The starting design is a nanobody that sits against a carrier domain-containing protein from Chromatiales, mainly through CDR2 and CDR3. All structures and binding outcomes here are computed predictions, not measurements.

Target: MSEAADSVIFDDVRQTVISTLGLDVQSARLTADSPLLGALPELDSMGVVLLLTALEDHFDLVLSDDEIDSAWFETLGTLTLAIESRLPY

Starting design: DVQLVESGGGLVQPGGSLRLSCAASGFTFSLYVMGWFRQAPGKEREFIGSIFPSNSLIFYAVSEKGRFTISRDNSKNTLYLQMNSLRPEDTAVYYCAALSRDYPGVEYQYWGQGTLVTVSS

Predicted starting complex, target first:
């Protein structure tokens, strides 16, 4: 499976996506390969900003908007790895 | 003082093109998500699209149908809107705005005064 699915934070990132975007629990069978940007109508301009804010709050991070890249939002896995790479430990 | 100043509006024939600019000052432009909006007479303000500081993440309202292109030049503190294939329905005052993620929430905090685009046959 993908390395993102093995990340210790994967379930936390997945749950943050679900709760922030108000996704249906049944549709919350997101995997590391699940596409995000372009696949979730809830993930529009405001949705991205709200999700980033929620991730900052959950992981106690600061994410400057100038470092945010569309590649982060290709899949749940790419988002997980992007956040993991910015954790202090 | 924060200022957003739109320019480039004017009278254009249907099918024509215009390029709008938004000059920003008084805040760190390169850290803000920027948006374009428009308001036709008697209508609600309408979202056109937004662009993140990196230029890699751009959102467009479904209704614009690929005729508009948003860009920014962080070195010049300037936001752009290229409008092609203009129609009379595009007649409106066009506004730029800066999105704030400051406490207590997320909202477009800074707004320009607008530039008028008139598309007439």
């Amino acid at each position: 499976m993908s390395e993102a699915a093995d990340s210790v934070i994967f379930d936390d990132v997945r749950q943050t996506v679900i709760s922030t975007l108000g996704l249906d629990v049944q549709s919350a069978r997101l995997t590391a390969d699940s596409p995000l940007l372009g696949a979730l109508p809830e993930l529009d301009s405001m949705g991205v900003v709200l999700l980033l804010t929620a991730l900052e709050d959950h992981f106690d991070l600061v994410l400057s908007d100038d470092e945010i890249d569309s590649a982060w939002f290709e899949t749940l896995g790419t988002l997980t790895l992007a956040i993991e790479s910015r954790l202090p430990y | 003082d924060v200022q957003l100043v739109e320019s480039g509006g004017g009278l254009v024939q249907p099918g024509g093109s215009l390029r709008l600019s938004c000059a920003a000052s008084g805040f760190t432009f390169s850290l803000y998500v920027m948006g374009w909006f428009r308001q036709a007479p008697g209508k609600e303000r309408e979202f056109i699209g937004s662009i993140f500081p990196s230029n890699s993440l751009i959102f467009y309202a479904v209704s614009e149908k690929g005729r508009f292109t948003i860009s920014r030049d962080n070195s010049k503190n300037t936001l752009y809107l290229q409008m092609n294939s203009l129609r009379p329905e595009d007649t409106a005052v066009y506004y730029c705005a800066a999105l704030s993620r400051d406490y207590p929430g997320v909202e477009y905090q800074y707004w320009g005064q607008g530039t008028l685009v008139t598309v007439s046959s």

Numbering runs sequentially along each chain, not by an antibody scheme, and residues are the binder's unless marked as the target's. In CDR2, F52 rests on target V48, V49 and I68, F59 covers target L37, D44, S45 and V48, and three serines supply hydrogen bonds. In CDR3, L99 and V106 meet the hydrophobic helix face around target V49, while R101 forms salt bridges with target E56 and D65.

## Round 1: Positions 56, 57 and 59

The binder is modified through S56V + L57I + F59W, and its predicted affinity falls sharply. In the starting design, our first reference, S56 hydrogen-bonds to the backbone of target S70, L57 leans on that residue, and F59 lies by target V48. The variant cannot be placed reliably. Valine lacks the hydroxyl and tryptophan may be too bulky, but their effects cannot be separated.

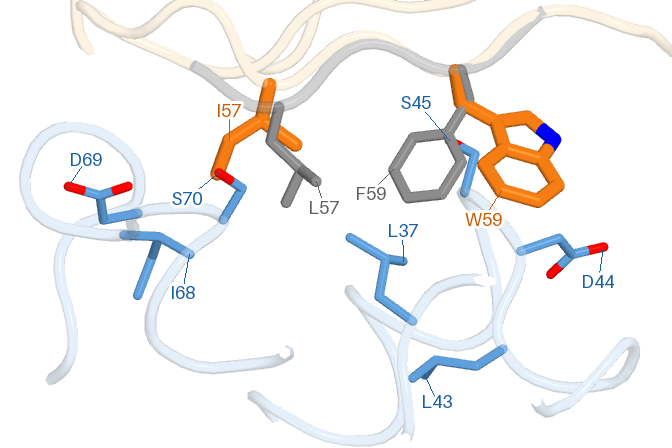
F59W and L57I, overlaid on the earlier pose near target L37, D44 and S70, with old side chains gray, new ones orange and target residues blue. Here and below, any dashes link polar atoms that lie close in one sampled model; only those that persist from model to model count as bonds in the text.

## Round 2: Positions 50 and 101

The S50R + R101N variant shows far poorer predicted binding. S50 normally hydrogen-bonds to target S45, and R101 pairs with target E56 and D65. No dependable pose emerges, plausibly because neutral asparagine cannot replace those salt bridges, or because arginine crowds the serine's site.

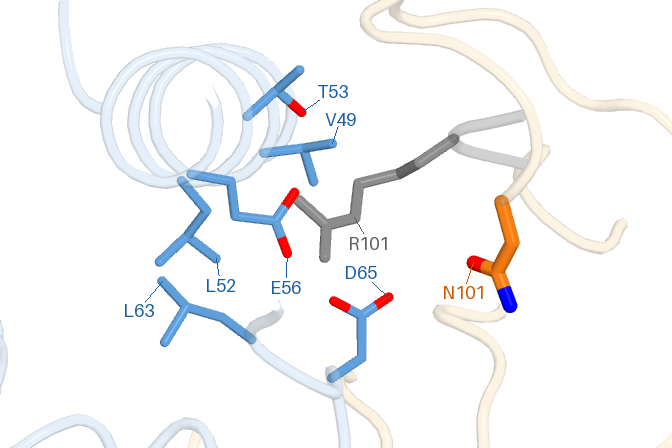
R101N, overlaid on the earlier pose near target E56, L63 and D65.

## Round 3: Positions 31, 54 and 102

Predicted affinity for the L31N + S54N + D102R variant goes up. D102 has no stable contact, whereas R102 forms a salt bridge with target E56 and a hydrogen bond to the backbone of target L63. N54 keeps serine's bond to the backbone of target I68 and adds one to that of target D66. N31 gives up leucine's packing on target D66 and only grazes target D65.

Trading negative for positive charge probably suits this acidic surface, though the asparagines may contribute. This variant becomes the reference.

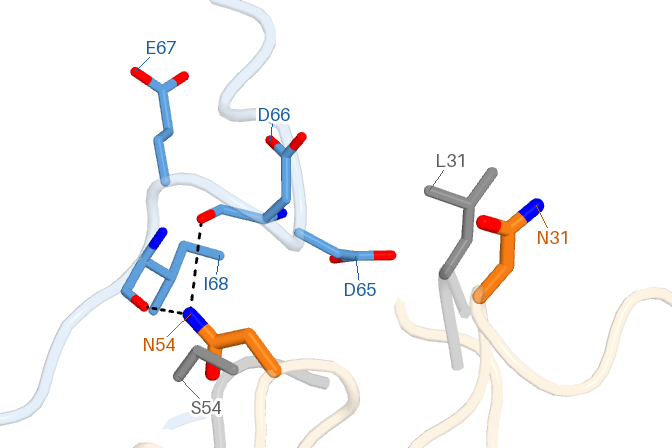
S54N and L31N beside target D65, D66 and I68.

## Round 4: Positions 31 and 50

In this model, N31F + S50N appears to leave the binder worse at binding the target. F31 gains packing on target D66, and N50 retains the hydrogen bond to target S45. Elsewhere, F52 and P53 gain packing, but S56 loses a bond to the backbone of target I68 and L99 leaves target M46. These mixed changes do not clearly explain the decline.

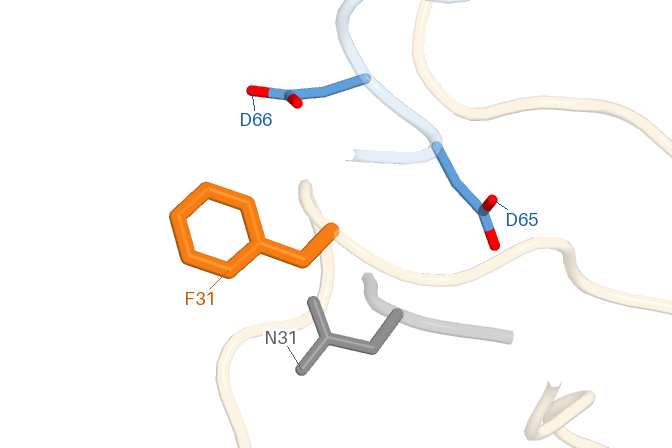
N31F beside target D65 and D66.

## Round 5: Positions 53 and 99

With P53A + L99F on the binder, computed affinity increases relative to the reference. The partners stay the same: target D65 for position 53, and target M46 and V49 for position 99. Phenylalanine may cover that hydrophobic patch more fully, and removing proline may let CDR2 relax. Both edits carry forward.

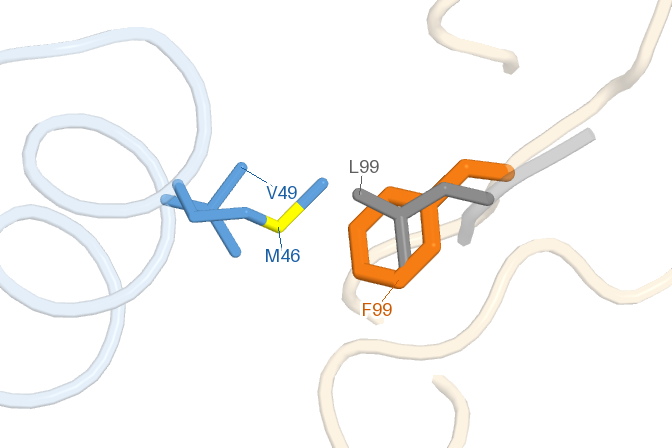
L99F beside target M46 and V49.

## Round 6: Positions 33 and 106

Given V33I + V106L, the variant is expected to surpass the reference in binding the target. I33 just reaches target V49, where valine makes no lasting contact, and L106 keeps valine's packing on target M46 and L50. Each edit adds one carbon, which may tighten the fit against the helix. Both enter the reference.

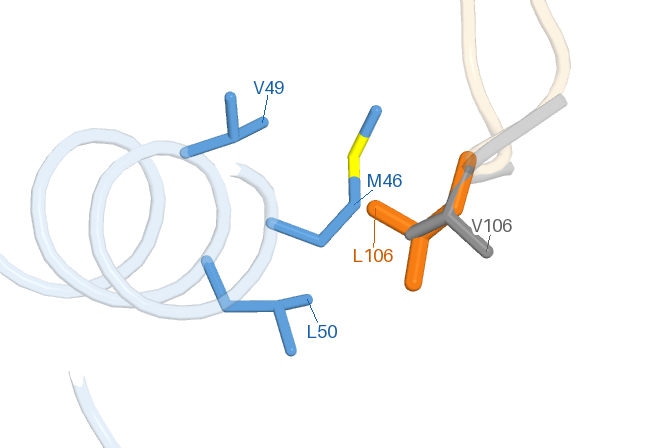
V106L beside target M46, V49 and L50.

## Round 7: Positions 30 and 106

The binder is modified through S30H + L106M, and its predicted affinity holds roughly steady. M106 adds target V49 to leucine's partners, while H30 brushes target D66 as well as D65. Flexible methionine seems an acceptable substitute, but the extra contacts bring no clear gain, so the reference stands.

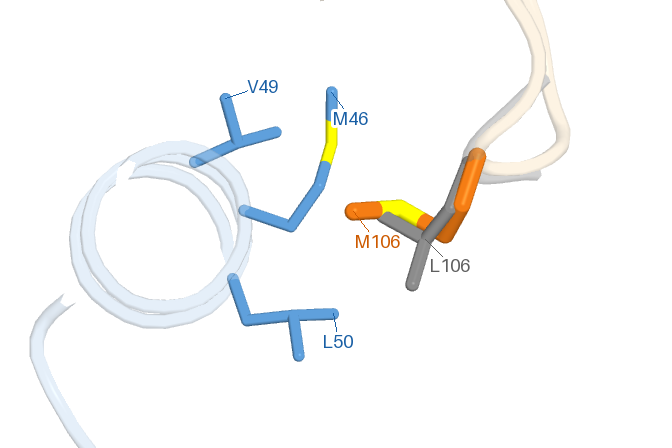
L106M beside target M46, V49 and L50.

## Round 8: Positions 52, 53 and 106

The F52I + A53N + L106W variant shows much poorer modelled binding. In the reference, F52 covers target V48 and V49, A53 meets target D65, and L106 lies on target M46 and L50. The variant's placement is uncertain. Removing one ring while adding a larger one elsewhere may spoil the fit along the helix.

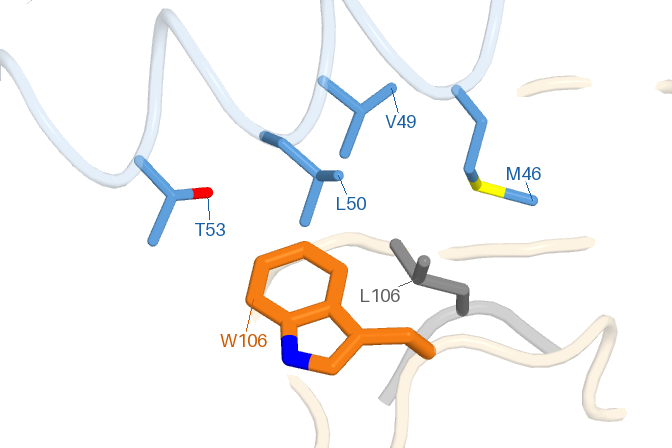
L106W beside target M46, V49, L50 and T53.

## Round 9: Positions 53, 106 and 108

Predicted affinity for the A53S + L106Y + Y108V variant goes down steeply. S53 still meets target D65. Y106 leaves target L50, lies on target S45, M46 and V49, and hydrogen-bonds to that serine. V108 loses tyrosine's contact with target M46, and F99 comes off target M46 and V49. The new hydrogen bond probably cannot repay the lost hydrophobic packing.

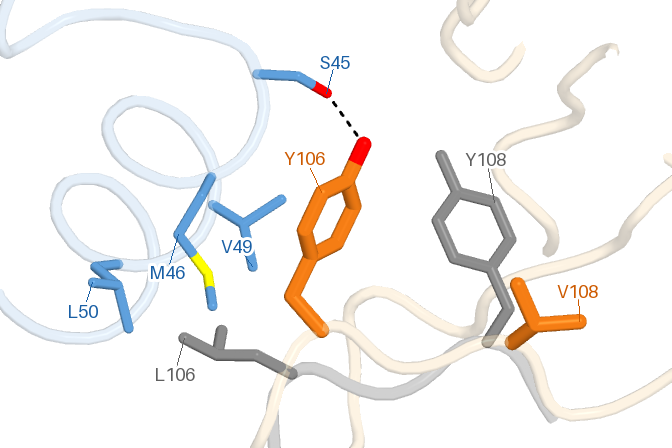
L106Y and Y108V beside target S45, M46, V49 and L50.

## Round 10: Positions 30, 53 and 101

In this model, S30F + A53W + R101K appears to leave the binder far worse at binding. F30 settles on target D65 and D66, and W53 extends to target L52 and I68. K101 keeps both salt bridges but loses arginine's packing on target V49 and L52 and its bond to the backbone of target L63. S56 also loses its bonds to target D69 and S70. Charge alone may be insufficient at 101, or tryptophan may displace CDR2.

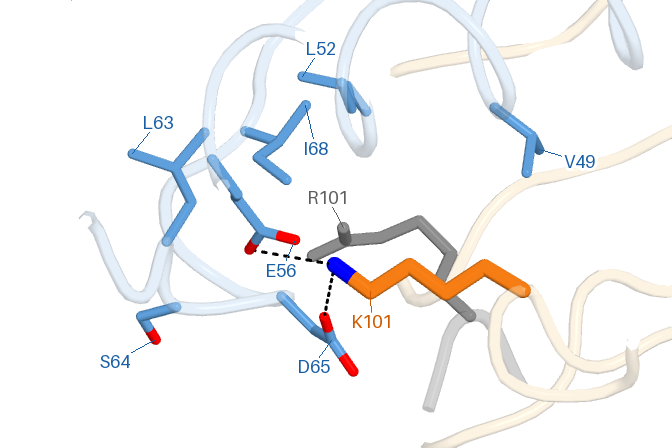
R101K beside target V49, L52, E56, L63 and D65.

## Round 11: Positions 31, 99 and 101

With N31H + F99V + R101K, computed affinity drops far below that of the reference. No reliable complex is found. N31 only skims target D65, so likelier causes are shrinking F99, which covers target M46 and V49, and replacing R101, whose flat guanidinium group can both pack and hydrogen-bond.

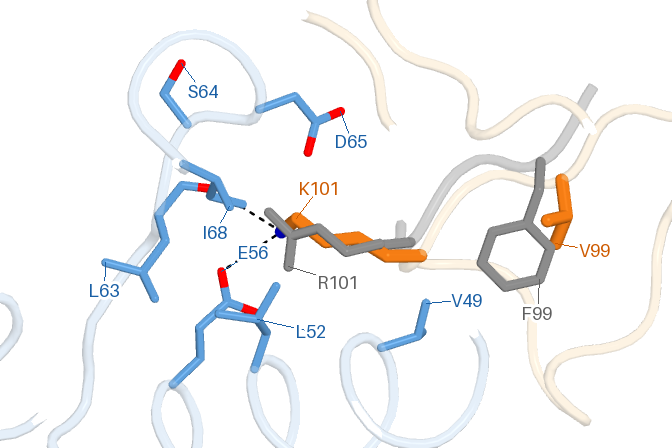
R101K and F99V beside target V49, E56 and D65.

## Round 12: Positions 30, 31 and 57

Given S30M + N31F + L57F, the variant is expected to roughly equal the reference in binding. F57 keeps leucine's contacts with target L37, S70 and F73 and adds target V48, I68 and D69. M30 rests on target D66, while F31 stays peripheral. However, S56 loses its hydrogen bonds and A53 leaves target D65. Gains and losses seem to cancel, and the edits are not kept.

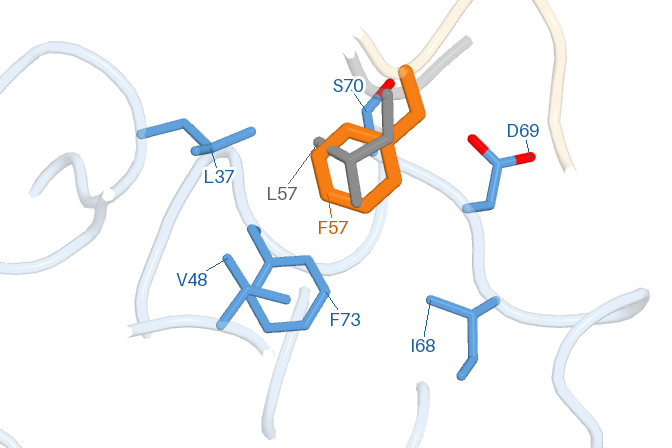
L57F beside target L37, V48, I68 and F73.

## Round 13: Positions 54 and 56

The binder is modified through N54D + S56G, and its predicted affinity falls greatly. In the reference, N54 lies lightly against target D65, D66, I68 and D69, and S56 bonds to target D69 and the backbone of target S70. The variant has no trustworthy pose. Aspartate may be repelled by these acids, and glycine removes a hydroxyl while probably loosening the loop.

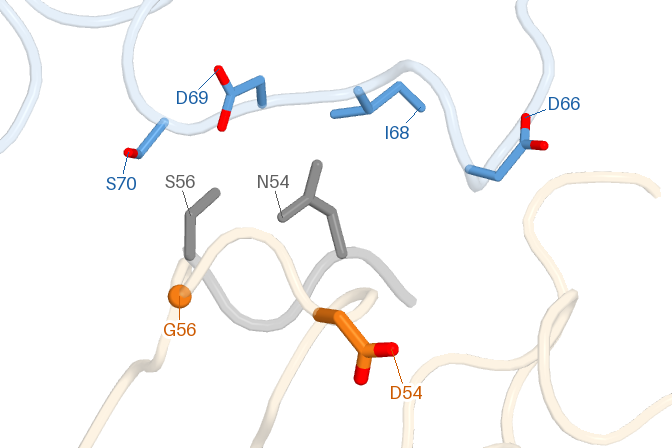
N54D and S56G, overlaid on the earlier pose near target D66, D69 and S70.

## Round 14: Positions 50 and 101

The S50H + R101F variant shows much weaker predicted binding. Its new contacts cannot be assigned with confidence. Phenylalanine cannot form arginine's salt bridges with target E56 and D65, and histidine may not fit where serine bonds to target S45.

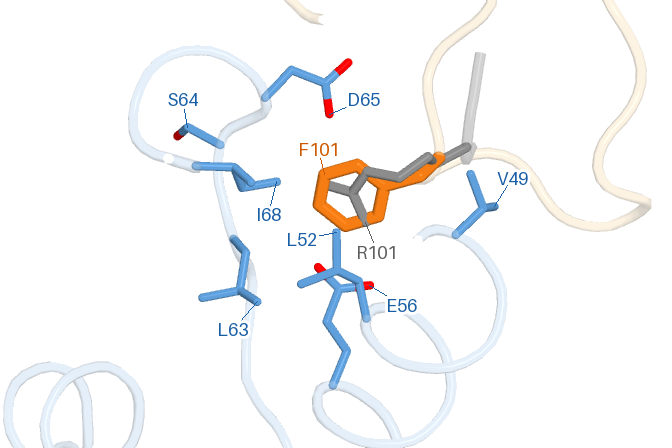
R101F beside target L52, E56 and D65.

## Round 15: Positions 59 and 102

Predicted affinity for the F59Y + R102K variant goes down sharply. Both edits are conservative, yet no convincing pose results. In the current reference, R102 only brushes target V62, while F59 is seated on target L37, D44, S45 and V48. That seat may not accommodate an added hydroxyl, although the lysine cannot be ruled out.

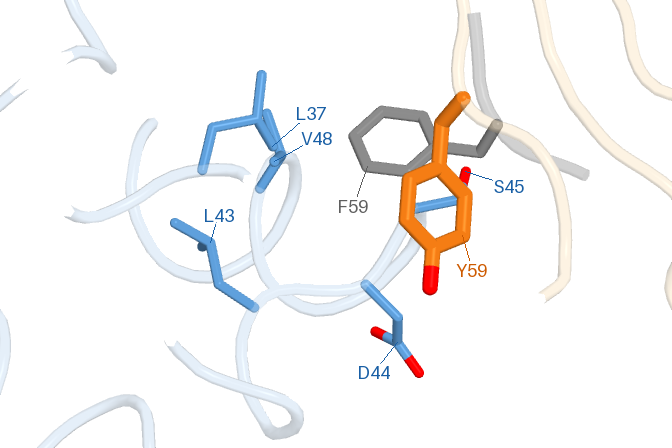
F59Y beside target L37, D44, S45 and V48.

## Round 16: Positions 31 and 99

In this model, N31Y + F99W appears to leave the binder much worse at binding. Y31, like asparagine, merely grazes target D65. W99 keeps target V49 but loses target M46, and Y108 loses that methionine too. Tryptophan may be too large to share this patch with its neighbours.

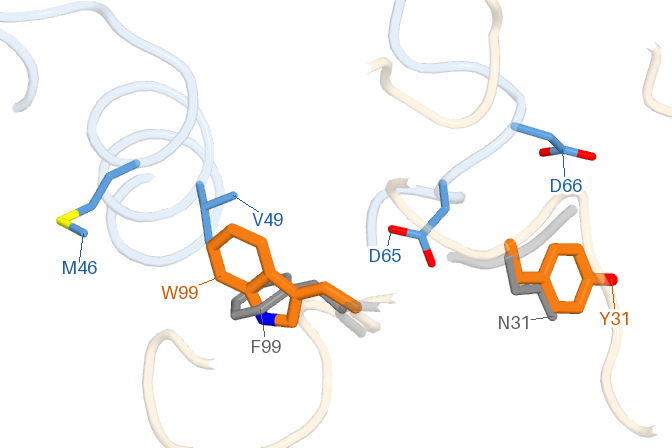
F99W and N31Y beside target M46, V49, D65 and D66.

## What the predictions favor

The best design is the reference from round 6, carrying L31N + V33I + P53A + S54N + L99F + D102R + V106L. It has a confidently modelled interface and is predicted to bind far better than the start.

Final design: DVQLVESGGGLVQPGGSLRLSCAASGFTFSNYIMGWFRQAPGKEREFIGSIFANNSLIFYAVSEKGRFTISRDNSKNTLYLQMNSLRPEDTAVYYCAAFSRRYPGLEYQYWGQGTLVTVSS

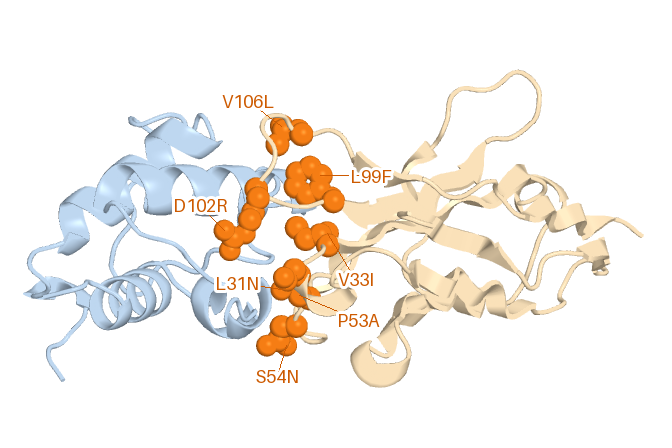
The final complex, with the target pale blue, the binder pale orange and side chains that differ from the start as orange spheres.

Against target M46, V49 and L50, the predictions favor closely sized hydrophobic groups: phenylalanine at 99, leucine or methionine at 106, and Y108 alongside. In CDR2, they favor keeping F52 and F59 around target V48, leucine or perhaps phenylalanine at 57, a small alanine at 53, and hydrogen-bonding serines at 50 and 56. At target E56 and D65, they favor arginine at 101, which combines charge, packing and a bond to the target backbone. Positions 30 and 31 appear more tolerant.

The predictions disfavor replacing R101, enlarging S50 or F59, placing tryptophan or valine at 99, tryptophan or tyrosine at 106, or an acid at 54. Because every round combines edits, each single-position preference remains an inference.